The target is deoxycytidine deaminase from Pseudomonadota.

Target sequence: MLVVSENLKGIAKSFDVCPGSLVEEFSLKILLDRTVRRMRDDALESSPVRYGSRYNPDDFFFPEEQIHDSLMLLPGQNCLACSQHEYFMPPGYFGLVQTKGSLARLFVTATANDGQVEPGYKGKITLELSNLAKFAVSIPSGSEVAQMFVFRCSSNSIVPYNGRYQNAQGPTVASF

Starting minibinder sequence: NLEFMREVVESARLRIKITKEELRKLQDEQRDEGKDNTKAIAKVKKEIRRLERLLARLLREEAKLEAEAGNN

The predicted pose of the binder on its target:
């Protein structure tokens, strides 16, 4: 069941999900942090990544950098980013992150279909920015690029998240 | 209600547990691998103190609700 209005505000405060300033009528704001990891332009020169196998992320992504004013994405550019704030998804609740409609209409993703925030997750939300447009898009730091919908699970019987990305503090590369 | 408050309390305990595990990992990395995690450790310690204060407030609220319900 989607949690909205005063119930969403109450859940966010009671469980300390996120700062109250991020709570809207139907969702939680996700603001773009300045910390990013850009995909390398020459990544094609590296051996392909086999899903599930160890790889060197530095062959495919630049080191973390801080964007000053805005993130410029040229056509076809990809970037790992993250939320400005940490989120905590309480047991019994599930989060679903979606790209903001205005950004999506510019053909820029903020999630590459990785929107699940499982019960017990704690950390920043990693964002997968891809410019699918044929024009450049500039995204000011601190822009609301995504939103998280919060759902109450049908059961309180849950195994809290304890996966690889728990406690993320920045844009997180894939690990195996 | 009292059931909801108990869920909130248990959730806070879980979050403290997870955050303390993060602290241990940062400390182990600094000791064993020579990483400079000084700022990260300070940040996580501050967060643990904040969460412990939160839990204390929640436990007081839970106790009030138990007294109103007539529970021992």
């Amino acid at each position: 069941m989607l949690v909205v209005s005063e119930n969403l505000k109450g859940i966010a405060k009671s469980f300390d999900v996120c700062p109250g300033s991020l709570v809207e009528e139907f969702s939680l704001k996700i603001l773009l942090d300045r910390t990013v990891r850009r995909m390398r332009d020459d990544a094609l020169e590296s051996s392909p990544v086999r899903y599930g196998s160890r790889y060197n992320p530095d062959d495919f992504f630049f080191p973390e950098e801080q964007i000053h004013d805005s993130l410029m994405l040229l056509p076809g550019q990809n970037c790992l980013a993250c939320s400005q704030h940490e989120y905590f998804m309480p047991p019994g609740y599930f989060g679903l992150v979606q790209t903001k409609g205005s950004l999506a209409r510019l053909f820029v993703t903020a999630t590459a279909n990785d929107g699940q925030v499982e019960p017990g997750y704690k950390g920043k939300i990693t964002l997968e920015l891809s410019n699918l447009a044929k024009f450049a898009v500039s995204i000011p730091s601190g822009s609301e690029v995504a939103q998280m919908f919060v759902f109450r699970c049908s059961s309180n019987s849950i195994v809290p998240y304890n996966g690889r990305y728990q406690n993320a503090q920045g844009p997180t590369v894939a690990s195996f | 209600n009292l059931e909801f408050m108990r869920e909130v309390v248990e959730s806070a305990r879980l979050r403290i547990k997870i955050t303390k595990e993060e602290l241990r990992k940062l400390q182990d990395e600094q000791r064993d691998e020579g990483k400079d995690n000084t700022k990260a450790i300070a940040k996580v310690k501050k967060e643990i103190r904040r969460l412990e204060r939160l839990l204390a407030r929640l436990l007081r609220e839970e106790a009030k609700l138990e007294a109103e319900a007539g529970n021992n």

All structures and effects described here are computed predictions, and no binding was measured.

## Trial 1: Position 7

Glu7, on the binder's first helix, hydrogen bonds to target Asn156. What does Glu7 to His do?

The edit is predicted to impair binding, so the starting design remains the incumbent. The variant has no reliable placement on the target. Histidine can form hydrogen bonds, but its rigid ring may not reach the same partner.

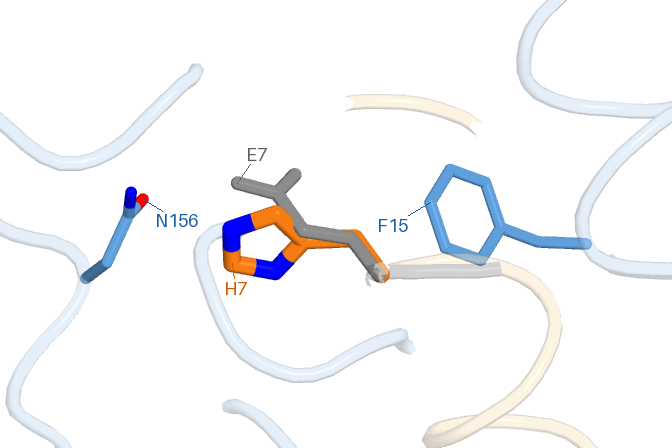
Glu7 to His, overlaid on the earlier pose near target Phe15 and Asn156, with the old side chain gray, the new one orange and target residues blue. Throughout, dashed lines are the polar contacts of just the one model drawn; some don't hold up in repeat predictions, and the text doesn't count them.

## Trial 2: Position 18

Binder Ile18 rests against target Gln166. How does Ile18 to Glu fare?

This variant is predicted to bind more weakly and is set aside. Its pose is uncertain. Even a polar neighbor offers carbon atoms to pack against, and a carboxylate in place of isoleucine probably pays for shedding water there.

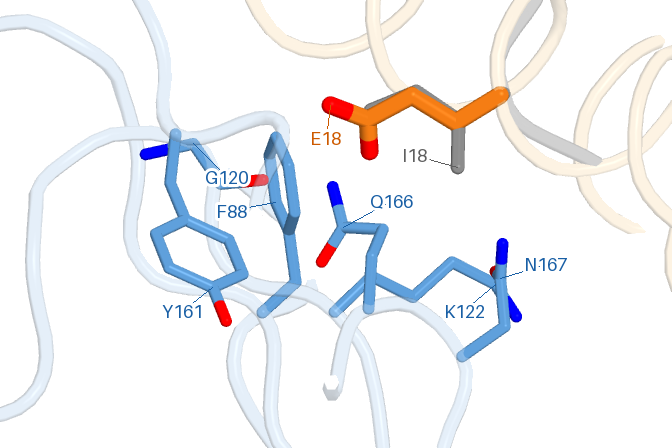
Ile18 to Glu, overlaid on the earlier pose near target Lys122, Gln166 and Asn167.

## Trial 3: Position 19

Binder Thr19 only grazes target Lys122. What follows from Thr19 to Ser?

Predicted binding is about the same, and the incumbent stays. Serine grazes the same lysine, so threonine's methyl group seems to matter little. Elsewhere, binder Glu7 gains packing against target Phe15 and binder Arg15 against target Asp16, without evident benefit.

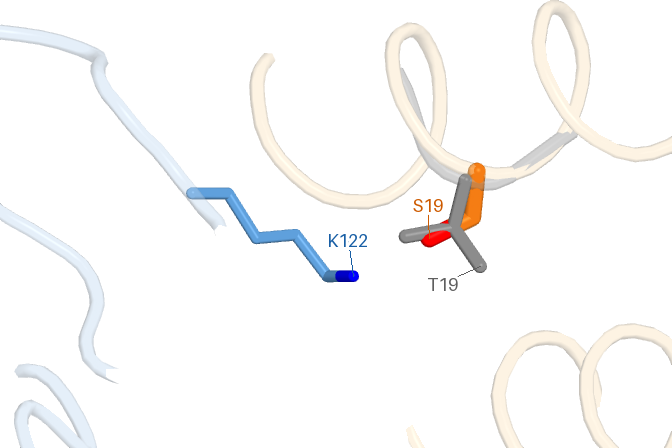
Thr19 to Ser beside target Lys122.

## Trial 4: Positions 22 and 43

Binder Glu22 lies against target Asn167, while Lys43, on the binder's second helix, brushes target Gln169. What happens with Glu22 to Thr and Lys43 to Asn together?

The pair is predicted to impair binding and is dropped. No dependable pose emerges. Both side chains become shorter and lose their charge, so reach or electrostatics could be involved, but neither edit can be singled out.

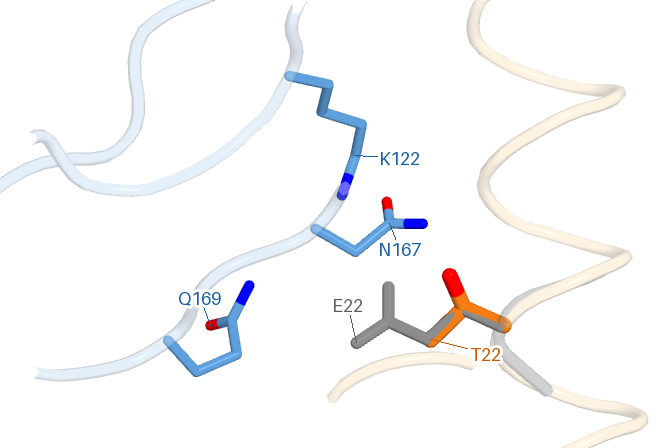
Glu22 to Thr, overlaid on the earlier pose near target Lys122, Asn167 and Gln169.

## Trial 5: Position 15

Binder Arg15 forms a salt bridge with target Asp16, hydrogen bonds to that residue's backbone and packs against target Phe88. What is the effect of Arg15 to Lys?

The lysine variant is predicted to bind more weakly, so arginine stays. The new contacts cannot be assigned reliably. Positive charge alone appears insufficient: arginine's flat guanidinium group can donate hydrogen bonds across a wider span than lysine's amine.

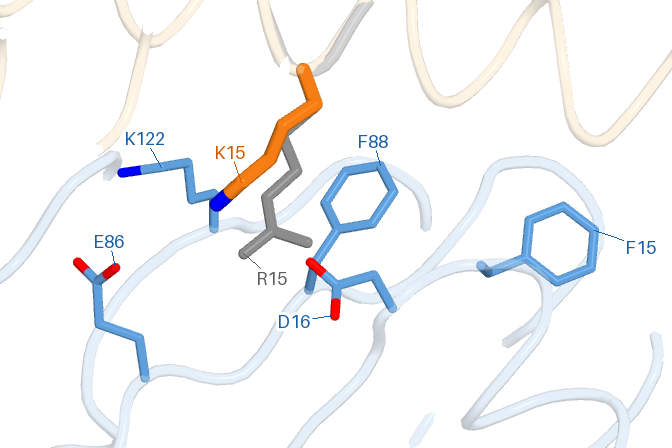
Arg15 to Lys, overlaid on the earlier pose near target Asp16 and Phe88.

## Trial 6: Position 15

Binder Arg15 touches both an acid, target Asp16, and an aromatic ring, target Phe88. How does Arg15 to Phe compare?

It is predicted to impair binding and is not kept. The variant's position on the target is unresolved. A phenyl ring can supply neither the salt bridge nor the hydrogen bond, which likely outweighs any aromatic packing it offers.

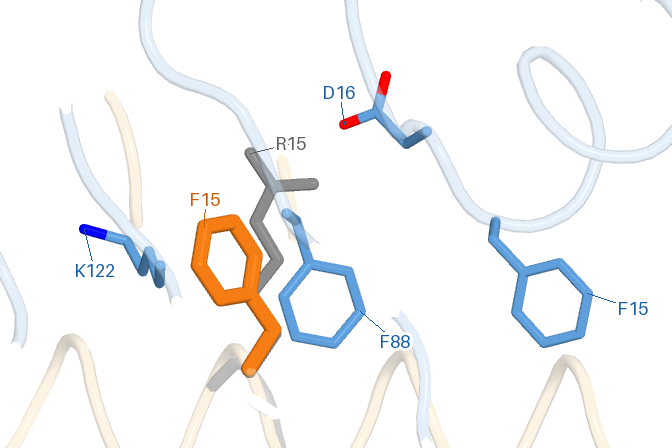
Arg15 to Phe, overlaid on the earlier pose near target Asp16 and Phe88.

## Trial 7: Position 51

Leu51, on the binder's second helix, makes no consistent contact with the target. What comes of Leu51 to Arg?

The design is predicted to bind more weakly, and leucine is retained. There is no trustworthy pose, and target contacts do not explain the result. One possibility is that leucine helps hold the binder's own helices together.

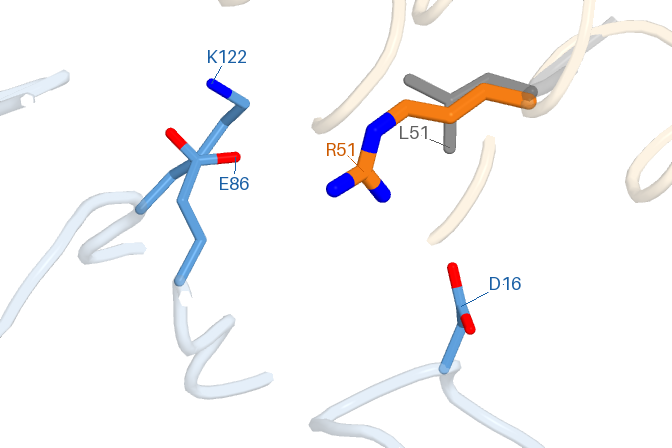
Leu51 to Arg, overlaid on the earlier pose with target Asp16, Glu86 and Lys122.

## Trial 8: Positions 7 and 54

Binder Glu7 hydrogen bonds to target Asn156, and binder Leu54, on the second helix, leans on target Asp16. What do Glu7 to Leu and Leu54 to Arg do in combination?

Together they are predicted to improve binding greatly, and this variant becomes the incumbent. Leu7 packs against target Asn156, while Arg54 hydrogen bonds to the backbone of target Ser14. Arginine plausibly suits the surroundings of an aspartate better than leucine does, and Leu7 may be easier to bury than glutamate. This trial cannot divide the credit.

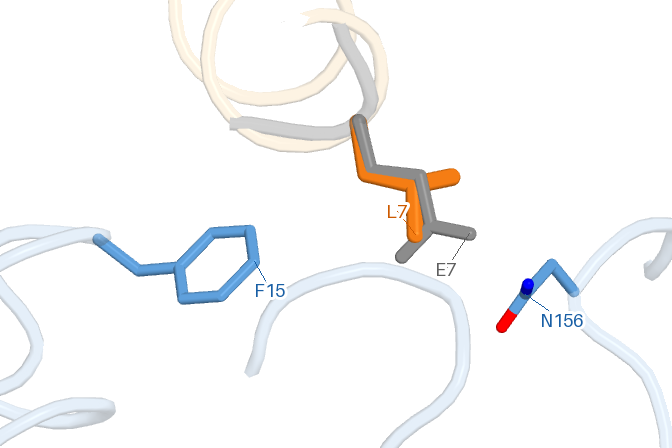
Glu7 to Leu beside target Phe15 and Asn156.

## Trial 9: Position 7

In the new incumbent, binder Leu7 sits against target Asn156. Where does Leu7 to Ser lead?

Serine is predicted to impair binding, so Leu7 stays. The smaller residue loses that packing and only skims target Phe15. This suggests that leucine's nonpolar bulk contributes in its own right.

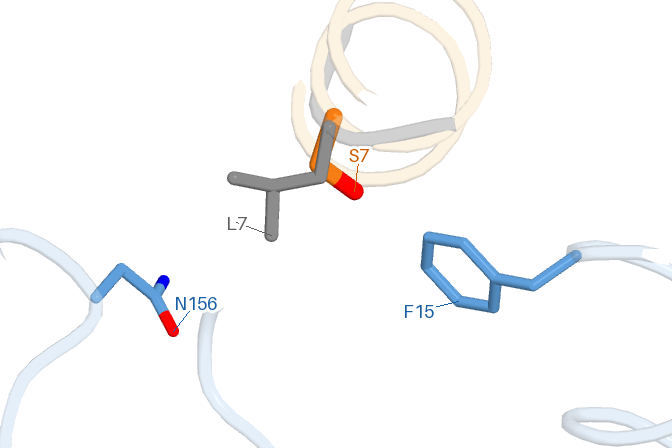
Leu7 to Ser beside target Phe15 and Asn156.

## Trial 10: Position 14

Leu14, on the binder's first helix, packs against target Pro91 and Pro160. What does Leu14 to Trp bring?

The variant is predicted to bind more tightly and takes over as incumbent. Trp14 contacts target Phe88, Gly120, Pro160 and Asn162, and hydrogen bonds to the Gly120 backbone. Binder Glu21 also gains a hydrogen bond to target Asn162, and binder Arg15 now meets target Lys122. The indole probably helps by pairing a broad packing surface with a well-placed NH donor.

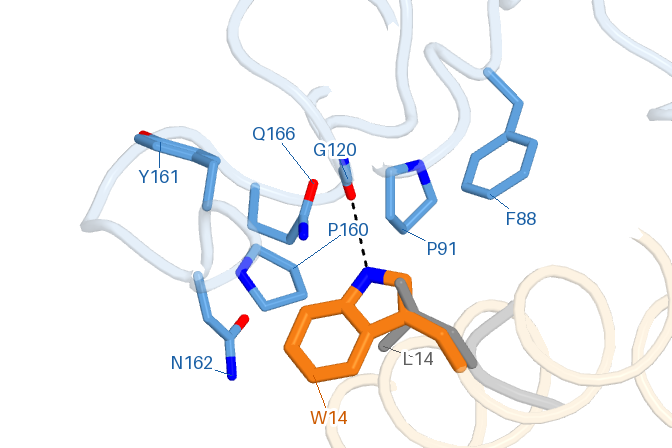
Leu14 to Trp among target Phe88, Pro91, Gly120, Pro160 and Asn162.

## Trial 11: Position 54

Binder Arg54 hydrogen bonds to the backbone of target Ser14 and lies against target Asp16. What happens when Arg54 to Leu restores the starting residue?

The reversal is predicted to impair binding and is discarded. Leu54 holds no lasting target contact, although binder Leu7 gains packing against target Phe15. Because this edit is made alone, it supports a contribution from arginine, likely through its reach and its hydrogen bond.

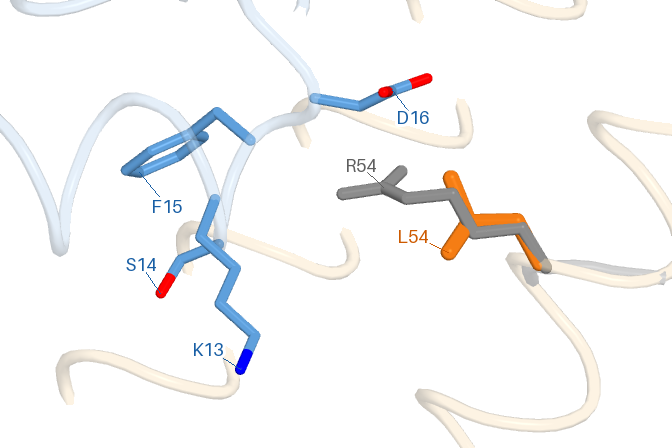
Arg54 to Leu beside target Ser14 and Asp16.

## Trial 12: Positions 7 and 15

Binder Leu7 now only brushes target Phe15, while binder Arg15 bonds to target Asp16 and packs against target Phe88 and Lys122. How do Leu7 to Phe and Arg15 to Phe fare together?

This variant is predicted to bind far more weakly, and neither edit is kept. It cannot be placed on the target with confidence. Trial 6 makes the loss of arginine a reasonable suspect, though the pair does not reveal each edit's share.

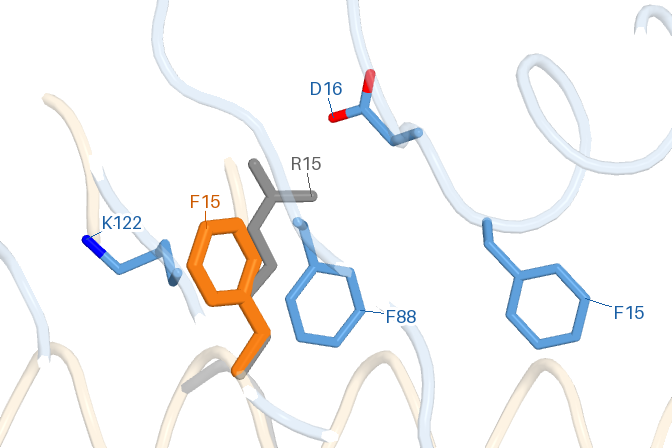
Arg15 to Phe, overlaid on the earlier pose near target Asp16, Phe88 and Lys122.

## Trial 13: Positions 8 and 14

Binder Val8 nestles against target Ser14 and Phe15. Binder Trp14 spans target Phe88, Gly120, Pro160 and Asn162, bonding to the Gly120 backbone. What results from Val8 to Gln with Trp14 to Tyr?

The combination is predicted to impair binding severely, and the incumbent stands. Gln8 keeps valine's neighbors, and binder Leu7 gains packing against target Phe15. Tyr14 still meets target Gly120 and Pro160 but loses Phe88 and Asn162, and its hydrogen bond moves to the backbone of target Tyr161. The cost could come from the smaller ring, from a polar amide beside target Phe15, or from both.

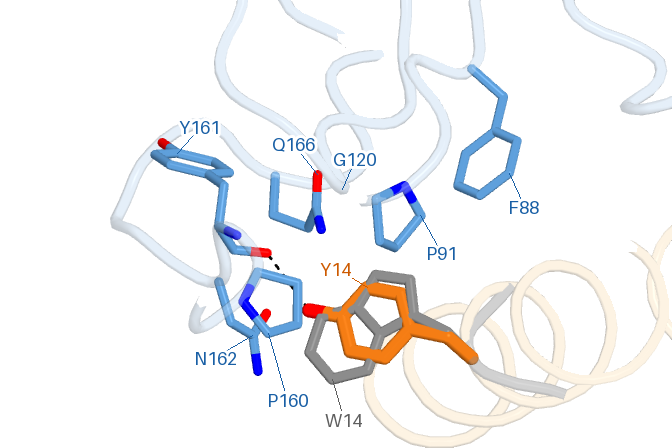
Trp14 to Tyr among target Phe88, Gly120, Pro160, Tyr161 and Asn162.

## Trial 14: Position 7

Binder Leu7 makes only glancing contact with target Phe15. What does Leu7 to Phe do alone?

With phenylalanine the design is predicted to bind more weakly, so leucine remains. The ring packs against target Phe15, Pro91, Tyr93 and Asn156, and these wider contacts do not explain the loss. Fitting it in may strain the interface; touching more of the target is no guarantee of a better fit.

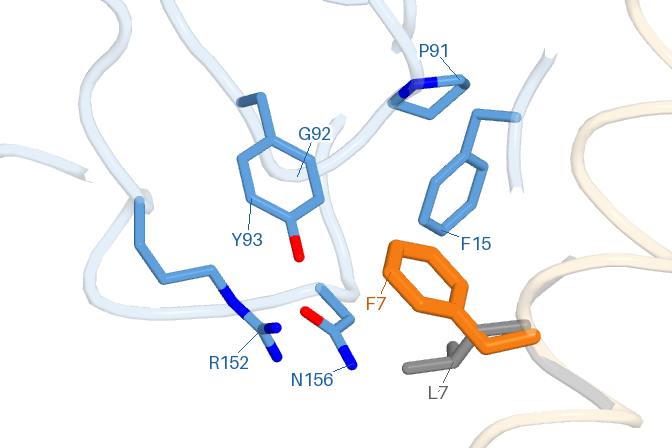
Leu7 to Phe among target Phe15, Pro91, Tyr93 and Asn156.

## Trial 15: Position 18

Binder Ile18 packs against target Lys122 and Gln166, and its backbone hydrogen bonds to target Asn167. What is the effect of Ile18 to Ala?

The variant is predicted to bind much more weakly and is rejected. Alanine scarcely reaches target Gln166 and Asn167, and the hydrogen bond is gone. Taken with trial 2, this suggests that the site needs a side chain both sizable and nonpolar.

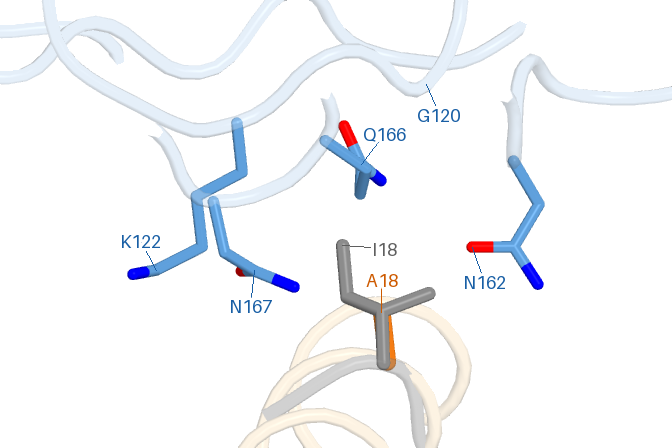
Ile18 to Ala beside target Lys122, Gln166 and Asn167.

## Trial 16: Position 15

Binder Arg15 holds target Asp16 through a salt bridge and a hydrogen bond, while resting on target Phe88 and Lys122. How does Arg15 to Trp turn out?

Tryptophan is predicted to impair binding greatly, and Arg15 stays. No convincing bound arrangement appears. The indole has a hydrogen bond donor but no charge to pair with aspartate, and it may also be too bulky here.

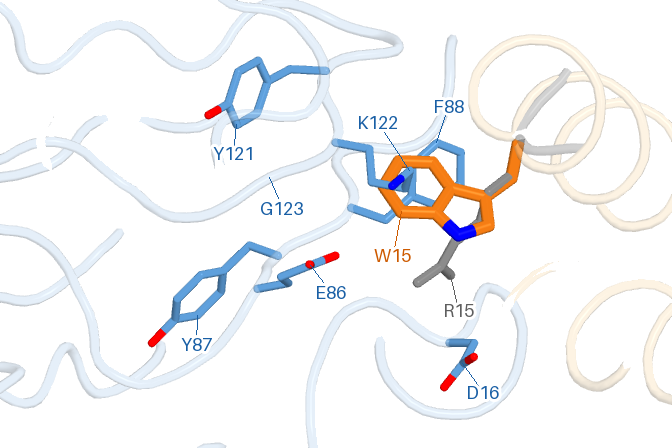
Arg15 to Trp, overlaid on the earlier pose near target Asp16, Phe88 and Lys122.

## Trial 17: Positions 11 and 15

Binder Ser11 sits against target Phe15, and binder Arg15 engages target Asp16, Phe88 and Lys122. What follows from Ser11 to Ala with Arg15 to Ala?

The double variant is predicted to bind more weakly and is not carried forward. Ala11 packs against target Phe15 and Phe88, while Ala15 keeps only Phe88. Binder Glu47 gains a salt bridge with target Lys122, but like charges also draw close: binder Glu47 to target Glu86, and binder Arg50 to target Lys122. Losing the bonds to target Asp16 is a likely cost, though the edits are not separated.

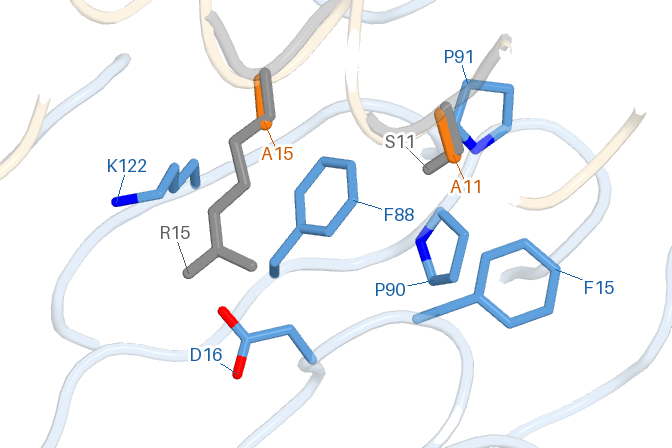
Ser11 to Ala and Arg15 to Ala near target Phe15, Asp16, Phe88 and Lys122.

## Trial 18: Position 22

Binder Glu22 rests against target Asn167. What does Glu22 to Gln change?

The edit is predicted to improve binding, making this variant the incumbent. Gln22 keeps the contact with target Asn167 and adds a hydrogen bond to target Lys122, which binder Arg15 no longer packs against. Glutamine preserves glutamate's length, and its neutral amide may be easier to bury partly while still hydrogen bonding.

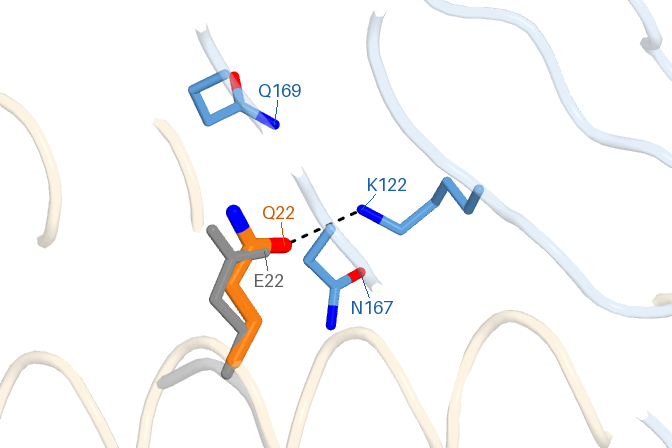
Glu22 to Gln beside target Lys122, Asn167 and Gln169.

## What this target wants

The best design overall carries Glu7 to Leu, Leu14 to Trp, Glu22 to Gln and Leu54 to Arg. It is predicted to bind far more tightly than the starting design, with a confidently modelled interface.

Final sequence: NLEFMRLVVESARWRIKITKEQLRKLQDEQRDEGKDNTKAIAKVKKEIRRLERRLARLLREEAKLEAEAGNN

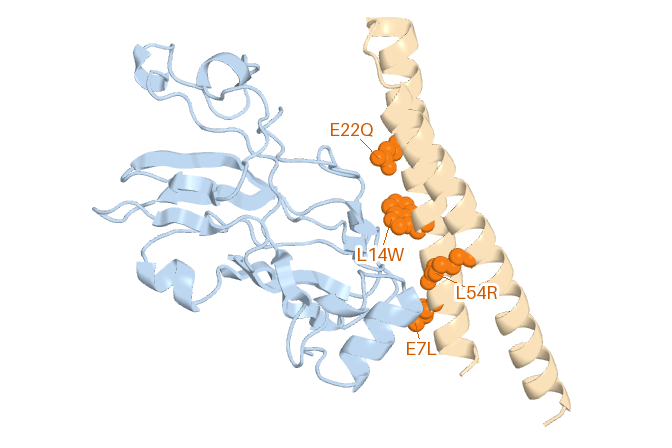
The final complex, with the target pale blue, the binder pale orange and side chains that differ from the start as orange spheres.

Along the binder's first helix, the predictions favor Trp14 for broad packing and a hydrogen bond to the backbone of target Gly120, Arg15 for engaging target Asp16 and Phe88, and nonpolar bulk at Ile18 against target Lys122 and Gln166. On either side, they prefer a medium aliphatic residue at binder position 7 and a neutral amide at position 22. On the second helix, they favor Arg54 reaching the backbone of target Ser14.

Binder Phe4, Val8 and Ser11 cover target Phe15, binder Glu21 bonds to target Asn162, and binder Arg50 pairs with target Asp16. None of these is edited alone, so their preferences remain open.

The predictions argue against replacing binder Arg15, even with lysine, trimming Ile18 or making it acidic, and putting serine, histidine or phenylalanine at position 7. They also disfavor arginine in place of binder Leu51, even though that leucine has no regular partner on the target.